Student: The target is an ester cyclase from Halobacteria: MAQASTDTEQLLSEYANMWNEREYAKIPDLVSESFVIYDPAAPGGVARGRDGLEQFMRGIVSGFPDFHVTVLDTLSSEDKVMYEGRLSMTHEGEFDGIPPTGKKVELRYMGIIEIADGKVQQHRVYFNQLEALEQLGLTED

The starting nanobody, numbered sequentially, is: QLQLVESGGGLVQAGGSMRLSCAASRNILTGDVGWHRQAPGKQRELVAKIEGDETDYADSVKGRFTISRDNTKNTVYLQMNSLKVEDTAVYYCAADHRFLMREYWGQGTQVTVSS

Co-folded model of the target and the binder:
């Protein structure tokens, strides 16, 4: 039972807390310079680098000021953590060109972080996009 | 509501250059954006595409056309050099809003290349 599994789960916890507490100053401590996040909520589906991550986080928080994620379960190895999470947020600001709907979103979702040299190097996010749009009232028809 | 507006088209001599602009009233051009064209009697075809930092071009325009983006102006451009009569078409800007899973189109701008 490797020290790396304990360390990688701790890194996920700190990374999630950075999102929840808007701790942008921790970005260089937690993610690599070559960091990439693949997320359907990102414009173009991807954000790159530390600056790209901060810009993406600020965009999310601007649209959803109460954005909060809870890690529900994990499966980890030496250099990656797969997780199930729950997202809770309310659409109270403009997000990605979309005017606020005032609607709440609560979703279960999955993700994975890949770790190199003690920092998150890649983050991939998977969620039911139609479910999110339905909760926001943004499906067509 | 969300509208894309193309501009910059017109008449140009073969061998000339022209720059098209695609503007949006909201910040929706930071994702996937493409230029398409439709010549009389032909199907609409993708000419150039920008996805994040990557660009792609139809073979017929490679080396002559360049797509670029200015996020500070909510605008995407198509620089067209070494124009040929075969480039005559209505040019359309299209944006895929990845989160909304929707495609937005402009009304088109005419480009006419005379010999």
């Amino acid at each position: 039972m490797a020290q790396a599994s304990t360390d990688t789960e701790q890194l996920l916890s700190e990374y999630a807390n950075m999102w929840n507490e808007r701790e942008y100053a921790k970005i260089p401590d937690l993610v690599s310079e070559s960091f990439v996040i693949y997320d359907p909520a990102a414009p173009g589906g991807v954000a790159r680098g530390r600056d790209g991550l901060e810009q993406f986080m600020r965009g999310i928080v601007s649209g959803f000021p109460d954005f909060h994620v809870t890690v529900l379960d994990t499966l980890s190895s030496e250099d990656k953590v797969m997780y199930e999470g729950r997202l809770s947020m309310t659409h109270e600001g403009e997000f990605d060109g979309i005017p606020p709907t005032g609607k709440k979103v609560e979703l279960r979702y999955m993700g994975i972080i890949e770790i190199a040299d003690g920092k998150v190097q890649q983050h991939r996010v998977y969620f039911n996009q139609l479910e999110a749009l339905e909760q926001l009232g943004l499906t067509e028809d | 509501q969300l509208q894309l507006v193309e501009s910059g088209g017109g008449l140009v001599q073969a061998g000339g250059s022209m720059r098209l602009s695609c503007a949006a009233s909201r910040n929706i051009l930071t994702g996937d954006v493409g230029w398409h064209r439709q010549a009389p009697g032909k199907q609409r075809e993708l000419v150039a595409k920008i996805e994040g930092d990557e660009t792609d071009y139809a073979d017929s325009v490679k080396g002559r056309f360049t797509i670029s983006r200015d996020n500070t102006k909510n605008t995407v451009y198509l620089q067209m050099n070494s124009l040929k009569v075969e480039d005559t078409a209505v040019y359309y800007c299209a944006a895929d809003h990845r989160f909304l899973m929707r495609e937005y189109w402009g009304q088109g701008t005419q480009v006419t290349v005379s010999s």

Tutor: All structures and outcomes here are computed rather than measured, so they may be mistaken.

Student: The first candidate combines R26L, G31Y, F99V and L100R. What do the original residues touch?

Tutor: Binder Arg26 rests on target Gly97 and Pro99, and Gly31 grazes target Pro43 and Gly44. In CDR3, Phe99 nestles among target Ala41, Phe95, Ile98, Phe127, Leu133 and Leu136, while Leu100 meets target Ile98 and Leu138. Predicted binding is far weaker, with no reliable pose. Less bulk and a new charge probably suit this greasy patch poorly, though no swap is isolated.

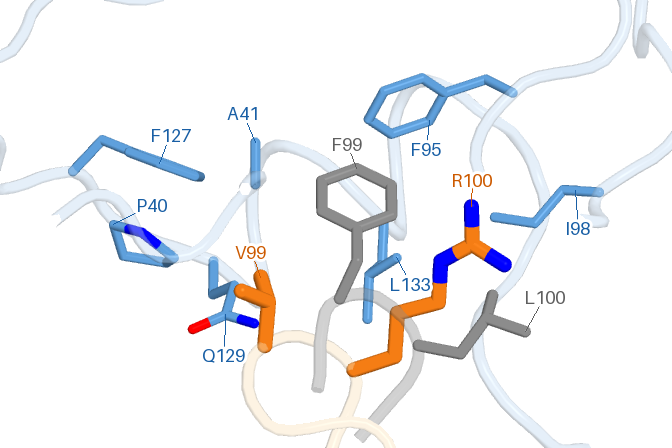
F99V and L100R overlaid on the earlier pose near target Phe95 and Ile98, with old side chains gray, new ones orange and target residues blue. Here and below, any dashes link polar atoms that lie close in one sampled model; the description keeps to bonds found in a majority of the models.

Student: What about H97Q?

Tutor: Binder His97 hydrogen-bonds to the side chain and backbone of target Asp96, and lies against it and Ile98. The swap is predicted to destabilize the complex. Glutamine keeps only the backbone bond, apparently offering nothing to replace the other contacts.

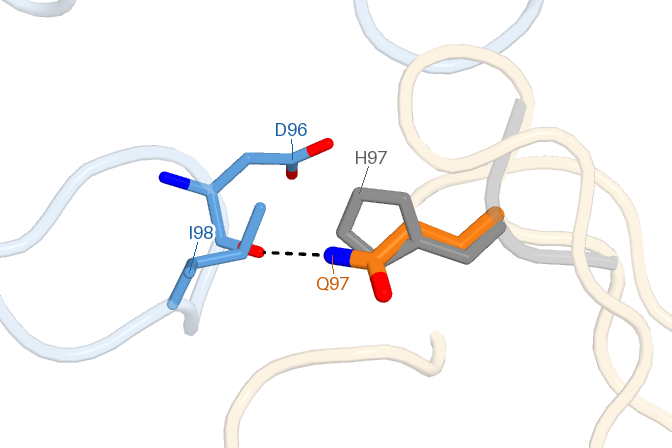
H97Q beside target Asp96 and Ile98.

Student: And D32E, in CDR1?

Tutor: Binder Asp32 only brushes target Gly44. Predicted binding is essentially unchanged. Glutamate finds no lasting contact, and there was probably little to lose.

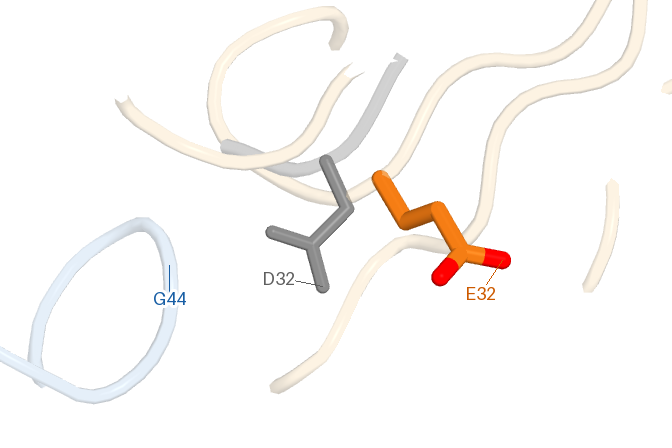
D32E near target Gly44.

Student: How do M101Q and R102H fare together?

Tutor: Binder Met101 leans on target Gln129, while Arg102 forms a salt bridge with target Glu140 and hydrogen-bonds to the backbone of Leu138. The pair is predicted to destabilize the complex greatly, leaving its geometry uncertain. Histidine, shorter and mostly neutral, may fail to hold the salt bridge, but losing methionine could also matter.

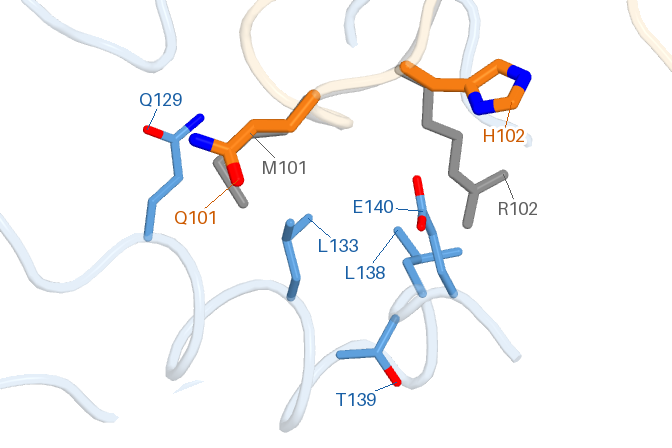
M101Q and R102H with target Gln129, Leu138 and Glu140.

Student: What happens with H97N and F99R?

Tutor: Binder His97 holds target Asp96, and Phe99 occupies the hydrophobic pocket. Predicted binding is much weaker, and no dependable pose emerges. Burying a charge is a plausible cost, and asparagine may add another.

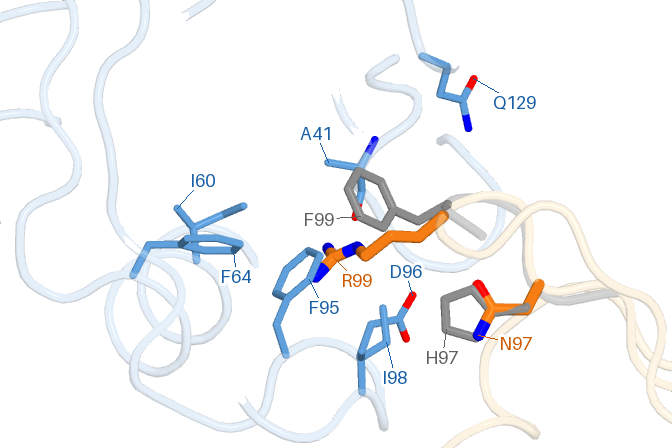
H97N and F99R superimposed on the earlier pose, near target Phe95 and Asp96.

Student: And N27Y, T30V, F99T and R102L?

Tutor: Binder Asn27 skims target Asp96 and Gly97, and Thr30 skims target Pro43 and Asp96. Phe99 fills the pocket, and Arg102 pairs with target Glu140. These swaps are predicted to destabilize the complex severely. Without a trustworthy pose, I can only suspect the lost ring and salt bridge.

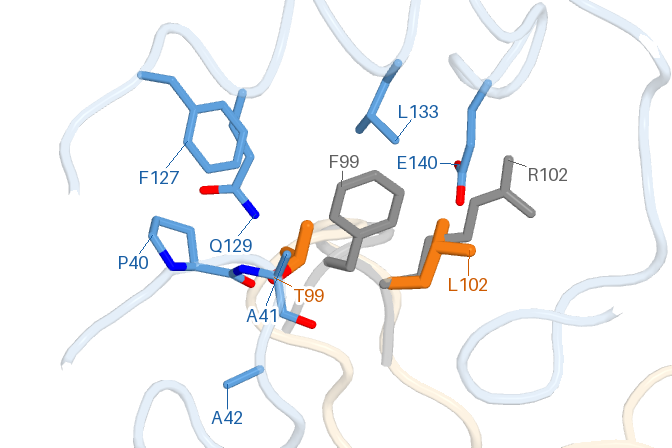
F99T and R102L placed on the earlier pose, near target Phe127, Leu133 and Glu140.

Student: What does R26T do?

Tutor: Binder Arg26 lies across target Gly97 and Pro99. Predicted binding stays about level. Threonine just grazes target Asp96 and Gly97. Binder Asn27 and Arg98 gain contact with target Pro43 and Pro40 respectively, while His97 leaves target Ile98, so the changes may cancel.

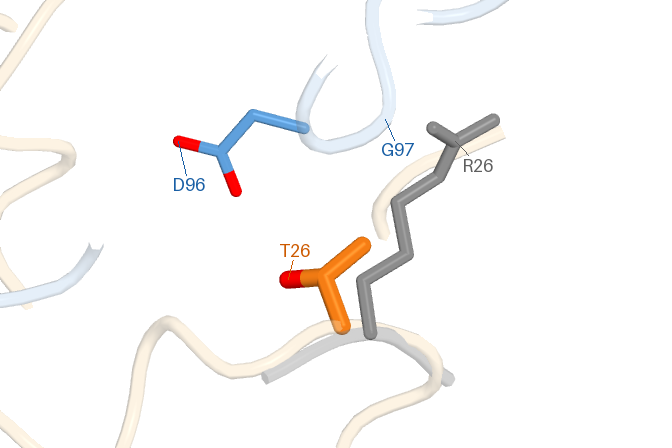
R26T near target Asp96 and Gly97, with the old binder overlaid on the new pose.

Student: What about F99R alone?

Tutor: The binder's ring sits among nonpolar target residues such as Phe95, Phe127 and Leu133. With arginine, predicted binding is far weaker and the placement unreliable. This single swap suggests that the pocket cannot trade an aromatic ring for a charge that prefers water.

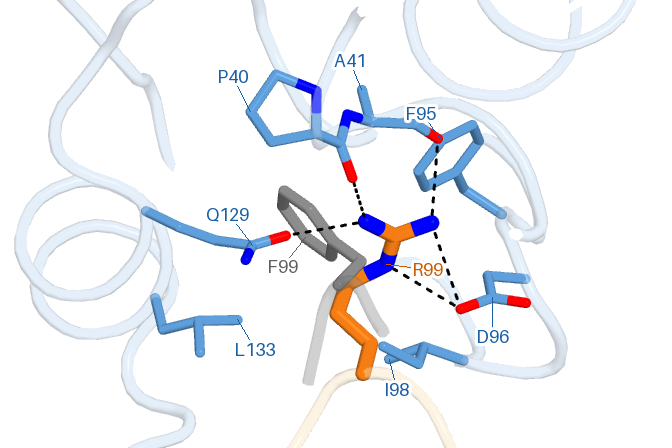
F99R among target Ala41, Phe95, Ile98 and Leu133.

Student: And next door, R98Y?

Tutor: Binder Arg98 touches target Gly44, and its backbone hydrogen-bonds to target Gln129. Predicted stability hardly moves. Tyrosine keeps both contacts and adds target Pro40 and Gly45, so covering more of this loop seems insufficient. The starting design remains the running best.

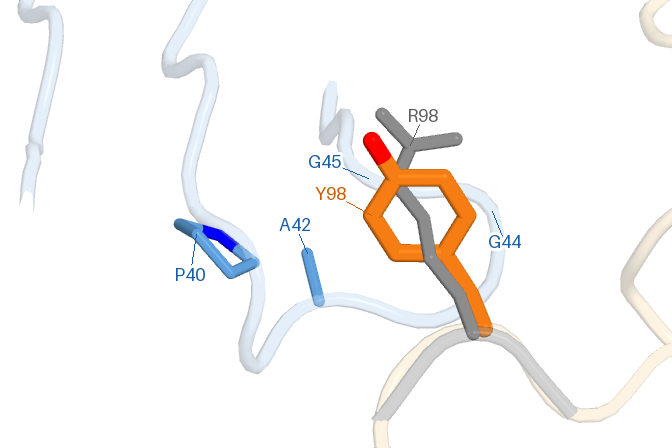
R98Y against target Pro40, Gly44 and Gly45.

Student: How does R98N compare?

Tutor: It replaces the same arginine beside target Gly44 and Gln129. Predicted binding is stronger, making this the running best. Asparagine retains those contacts and hydrogen-bonds to the backbone of target Pro40. Its short amide probably has a suitable reach for that loop.

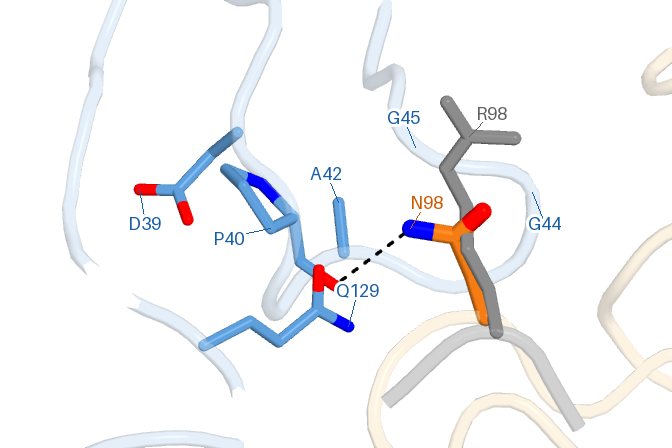
R98N with target Pro40, Gly44 and Gln129.

Student: On that background, what of G31A, E51L, G52L and H97F?

Tutor: Binder Gly31 brushes target Pro43 and Gly44, Glu51 and Gly52 in CDR2 have no steady partner, and His97 bonds to target Asp96. The set is predicted to stabilize the complex, and all four join the running best.

Ala31 makes no lasting contact, but both leucines meet target Pro43, and Leu51 also reaches Gly44. Phe97 rests on target Asp96 without histidine's hydrogen bonds, while binder Thr30 now bonds to that aspartate and Leu100 touches it. Binder Arg26 loses target Glu94 and Pro99, and Phe99 loses target Ile98. New nonpolar contact around Pro43 may outweigh the losses, though no single swap can take the credit.

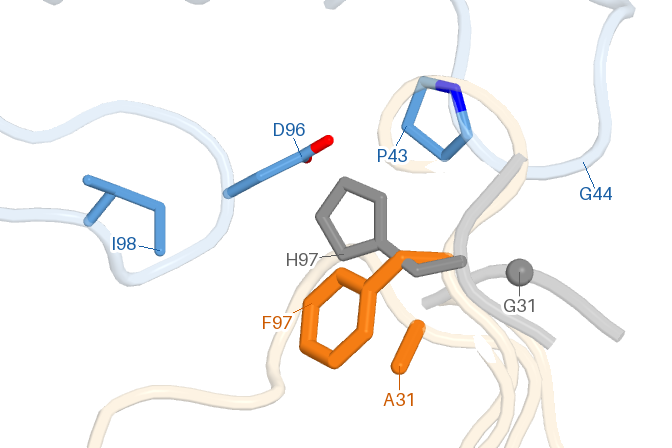
H97F and G31A near target Pro43, Gly44 and Asp96.

Student: What follows from E54D?

Tutor: Binder Glu54, in CDR2, has no steady target contact. Predicted binding is much the same, so the swap is not kept. Aspartate also stays clear, which may explain that. Elsewhere, binder Phe99 gains target Pro40, and Arg102 loses its packing against target Glu140.

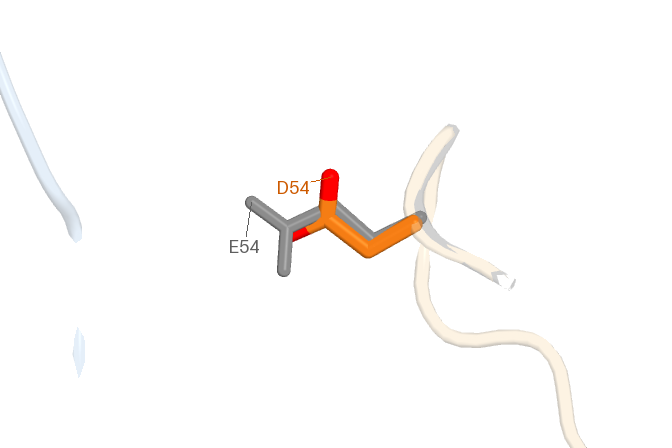
E54D, with no target residue close enough to draw.

Student: And F99V with L100F?

Tutor: Binder Phe99 fills the pocket, now including target Ala132, and Leu100 lies against target Asp96 and Ile98. Predicted binding is far weaker, with no convincing pose. Valine probably underfills the pocket, and a ring one position along does not appear to compensate.

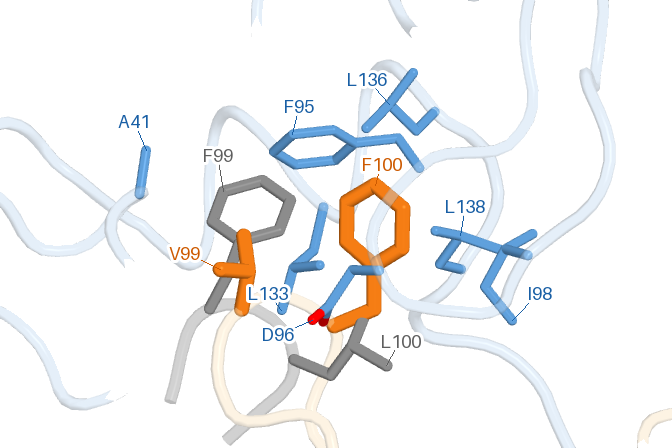
F99V and L100F near target Phe95, Ile98 and Leu136.

Student: How about F97R and N98A?

Tutor: Binder Phe97 contacts target Asp96, and Asn98 bonds to target Pro40 and Gln129. This candidate is predicted to destabilize the complex sharply. No pose is reliable, although arginine might seem a natural partner for aspartate. Losing the ring, the amide or both could be responsible.

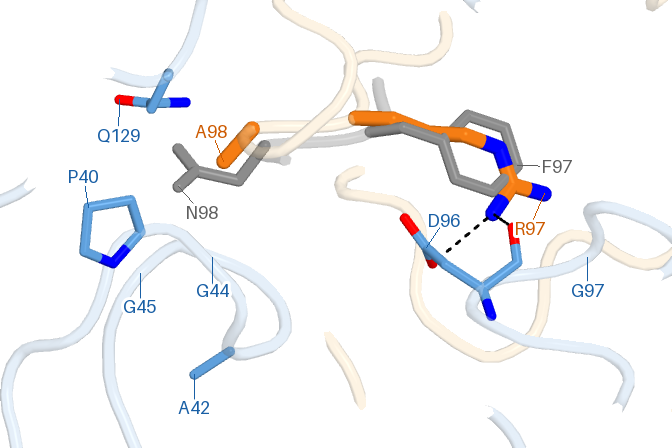
F97R and N98A near target Pro40, Gly44 and Asp96.

Student: What do L51Q and F99W give?

Tutor: Binder Leu51 covers target Pro43 and Gly44, while Phe99 sits in the pocket. Much weaker binding is predicted, without a settled pose. Tryptophan may be too bulky, and glutamine may cover the proline poorly, but their effects cannot be separated.

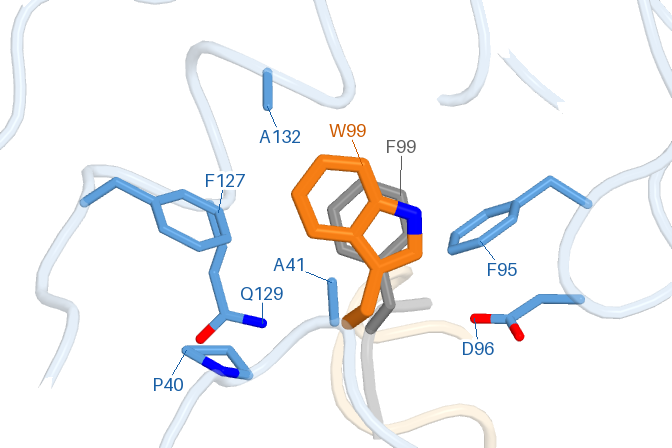
F99W among target Ala41, Phe95, Phe127 and Ala132.

Student: And L29G with D96Y, at the binder's own Asp96?

Tutor: Neither Leu29 in CDR1 nor Asp96 in CDR3 steadily touches the target. The pair is predicted to stabilize the complex and enters the running best. The new residues make no steady contact either, although binder Phe99 gains target Pro40. The contacts do not really explain this, and altered loop shape is only a guess.

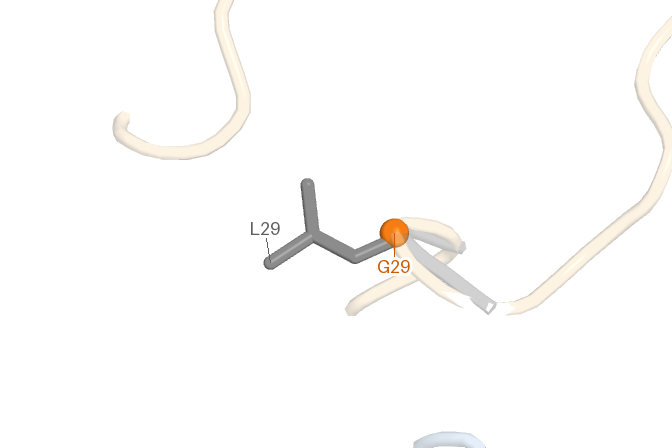
L29G, with no target residue near enough to show.

Student: What does N27H change?

Tutor: In the running best, binder Asn27 hydrogen-bonds to target Glu94. With histidine, predicted binding is weaker. It merely brushes target Glu94 and Gly97, and binder Phe99 loses its packing on target Pro40. The ring probably cannot reproduce the amide's bonding geometry.

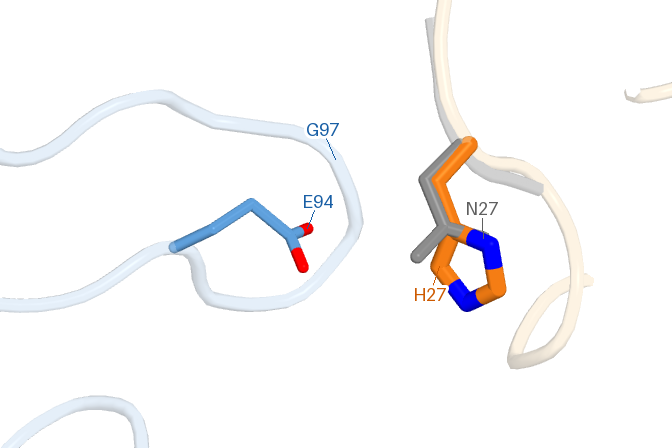
N27H beside target Glu94 and Gly97.

Student: And T30M with N98E?

Tutor: Binder Thr30 touches target Pro43 and bonds to target Asp96, while Asn98 bonds to the backbone of target Pro40. These swaps are predicted to destabilize the complex. Methionine still meets Pro43, and glutamate contacts target Pro40, Gly44, Gly45 and Gln129, but both of those hydrogen bonds vanish. Neither new side chain normally donates one, which likely matters.

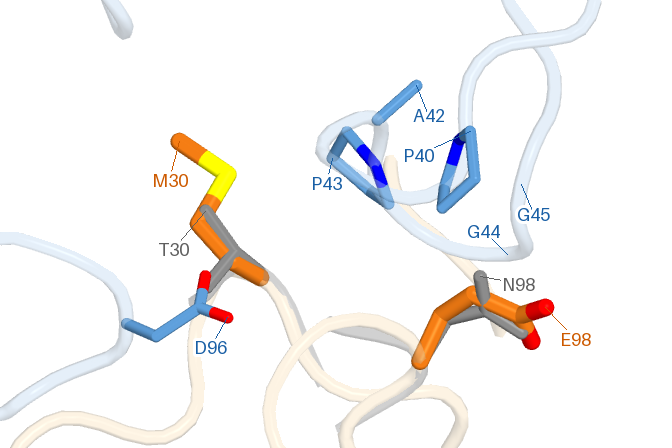
T30M and N98E near target Pro40, Pro43 and Asp96.

Student: Which design is best overall?

Tutor: The one carrying L29G, G31A, E51L, G52L, D96Y, H97F and R98N. Its predicted binding is far stronger than the starting design's, with a confidently modelled interface: QLQLVESGGGLVQAGGSMRLSCAASRNIGTADVGWHRQAPGKQRELVAKILLDETDYADSVKGRFTISRDNTKNTVYLQMNSLKVEDTAVYYCAAYFNFLMREYWGQGTQVTVSS

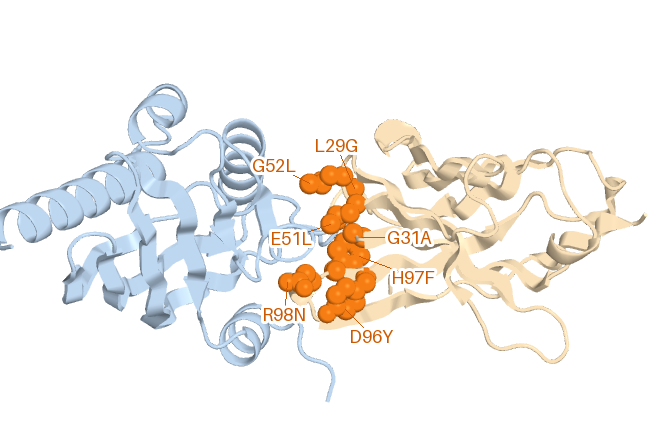
The final complex, with the target pale blue, the binder pale orange and side chains that differ from the start as orange spheres.

Student: So what does this target want from a binder?

Tutor: The predictions favor Phe99 in the pocket lined by target Phe95, Phe127, Leu133 and Leu136. Around it, they favor short hydrogen-bond donors: binder Asn98 for the backbone of target Pro40, Asn27 for target Glu94, and probably Thr30 for target Asp96. Grouped swaps also support binder Leu51 and Leu52 over target Pro43, nonpolar Phe97, Leu100 and Met101 flanking the anchor, and a positive Arg102 facing target Glu140.

They disfavor charge in the pocket and giving up hydrogen bonds without compensation. Smaller or larger residues at binder position 99 also look risky, though those appear only alongside other swaps.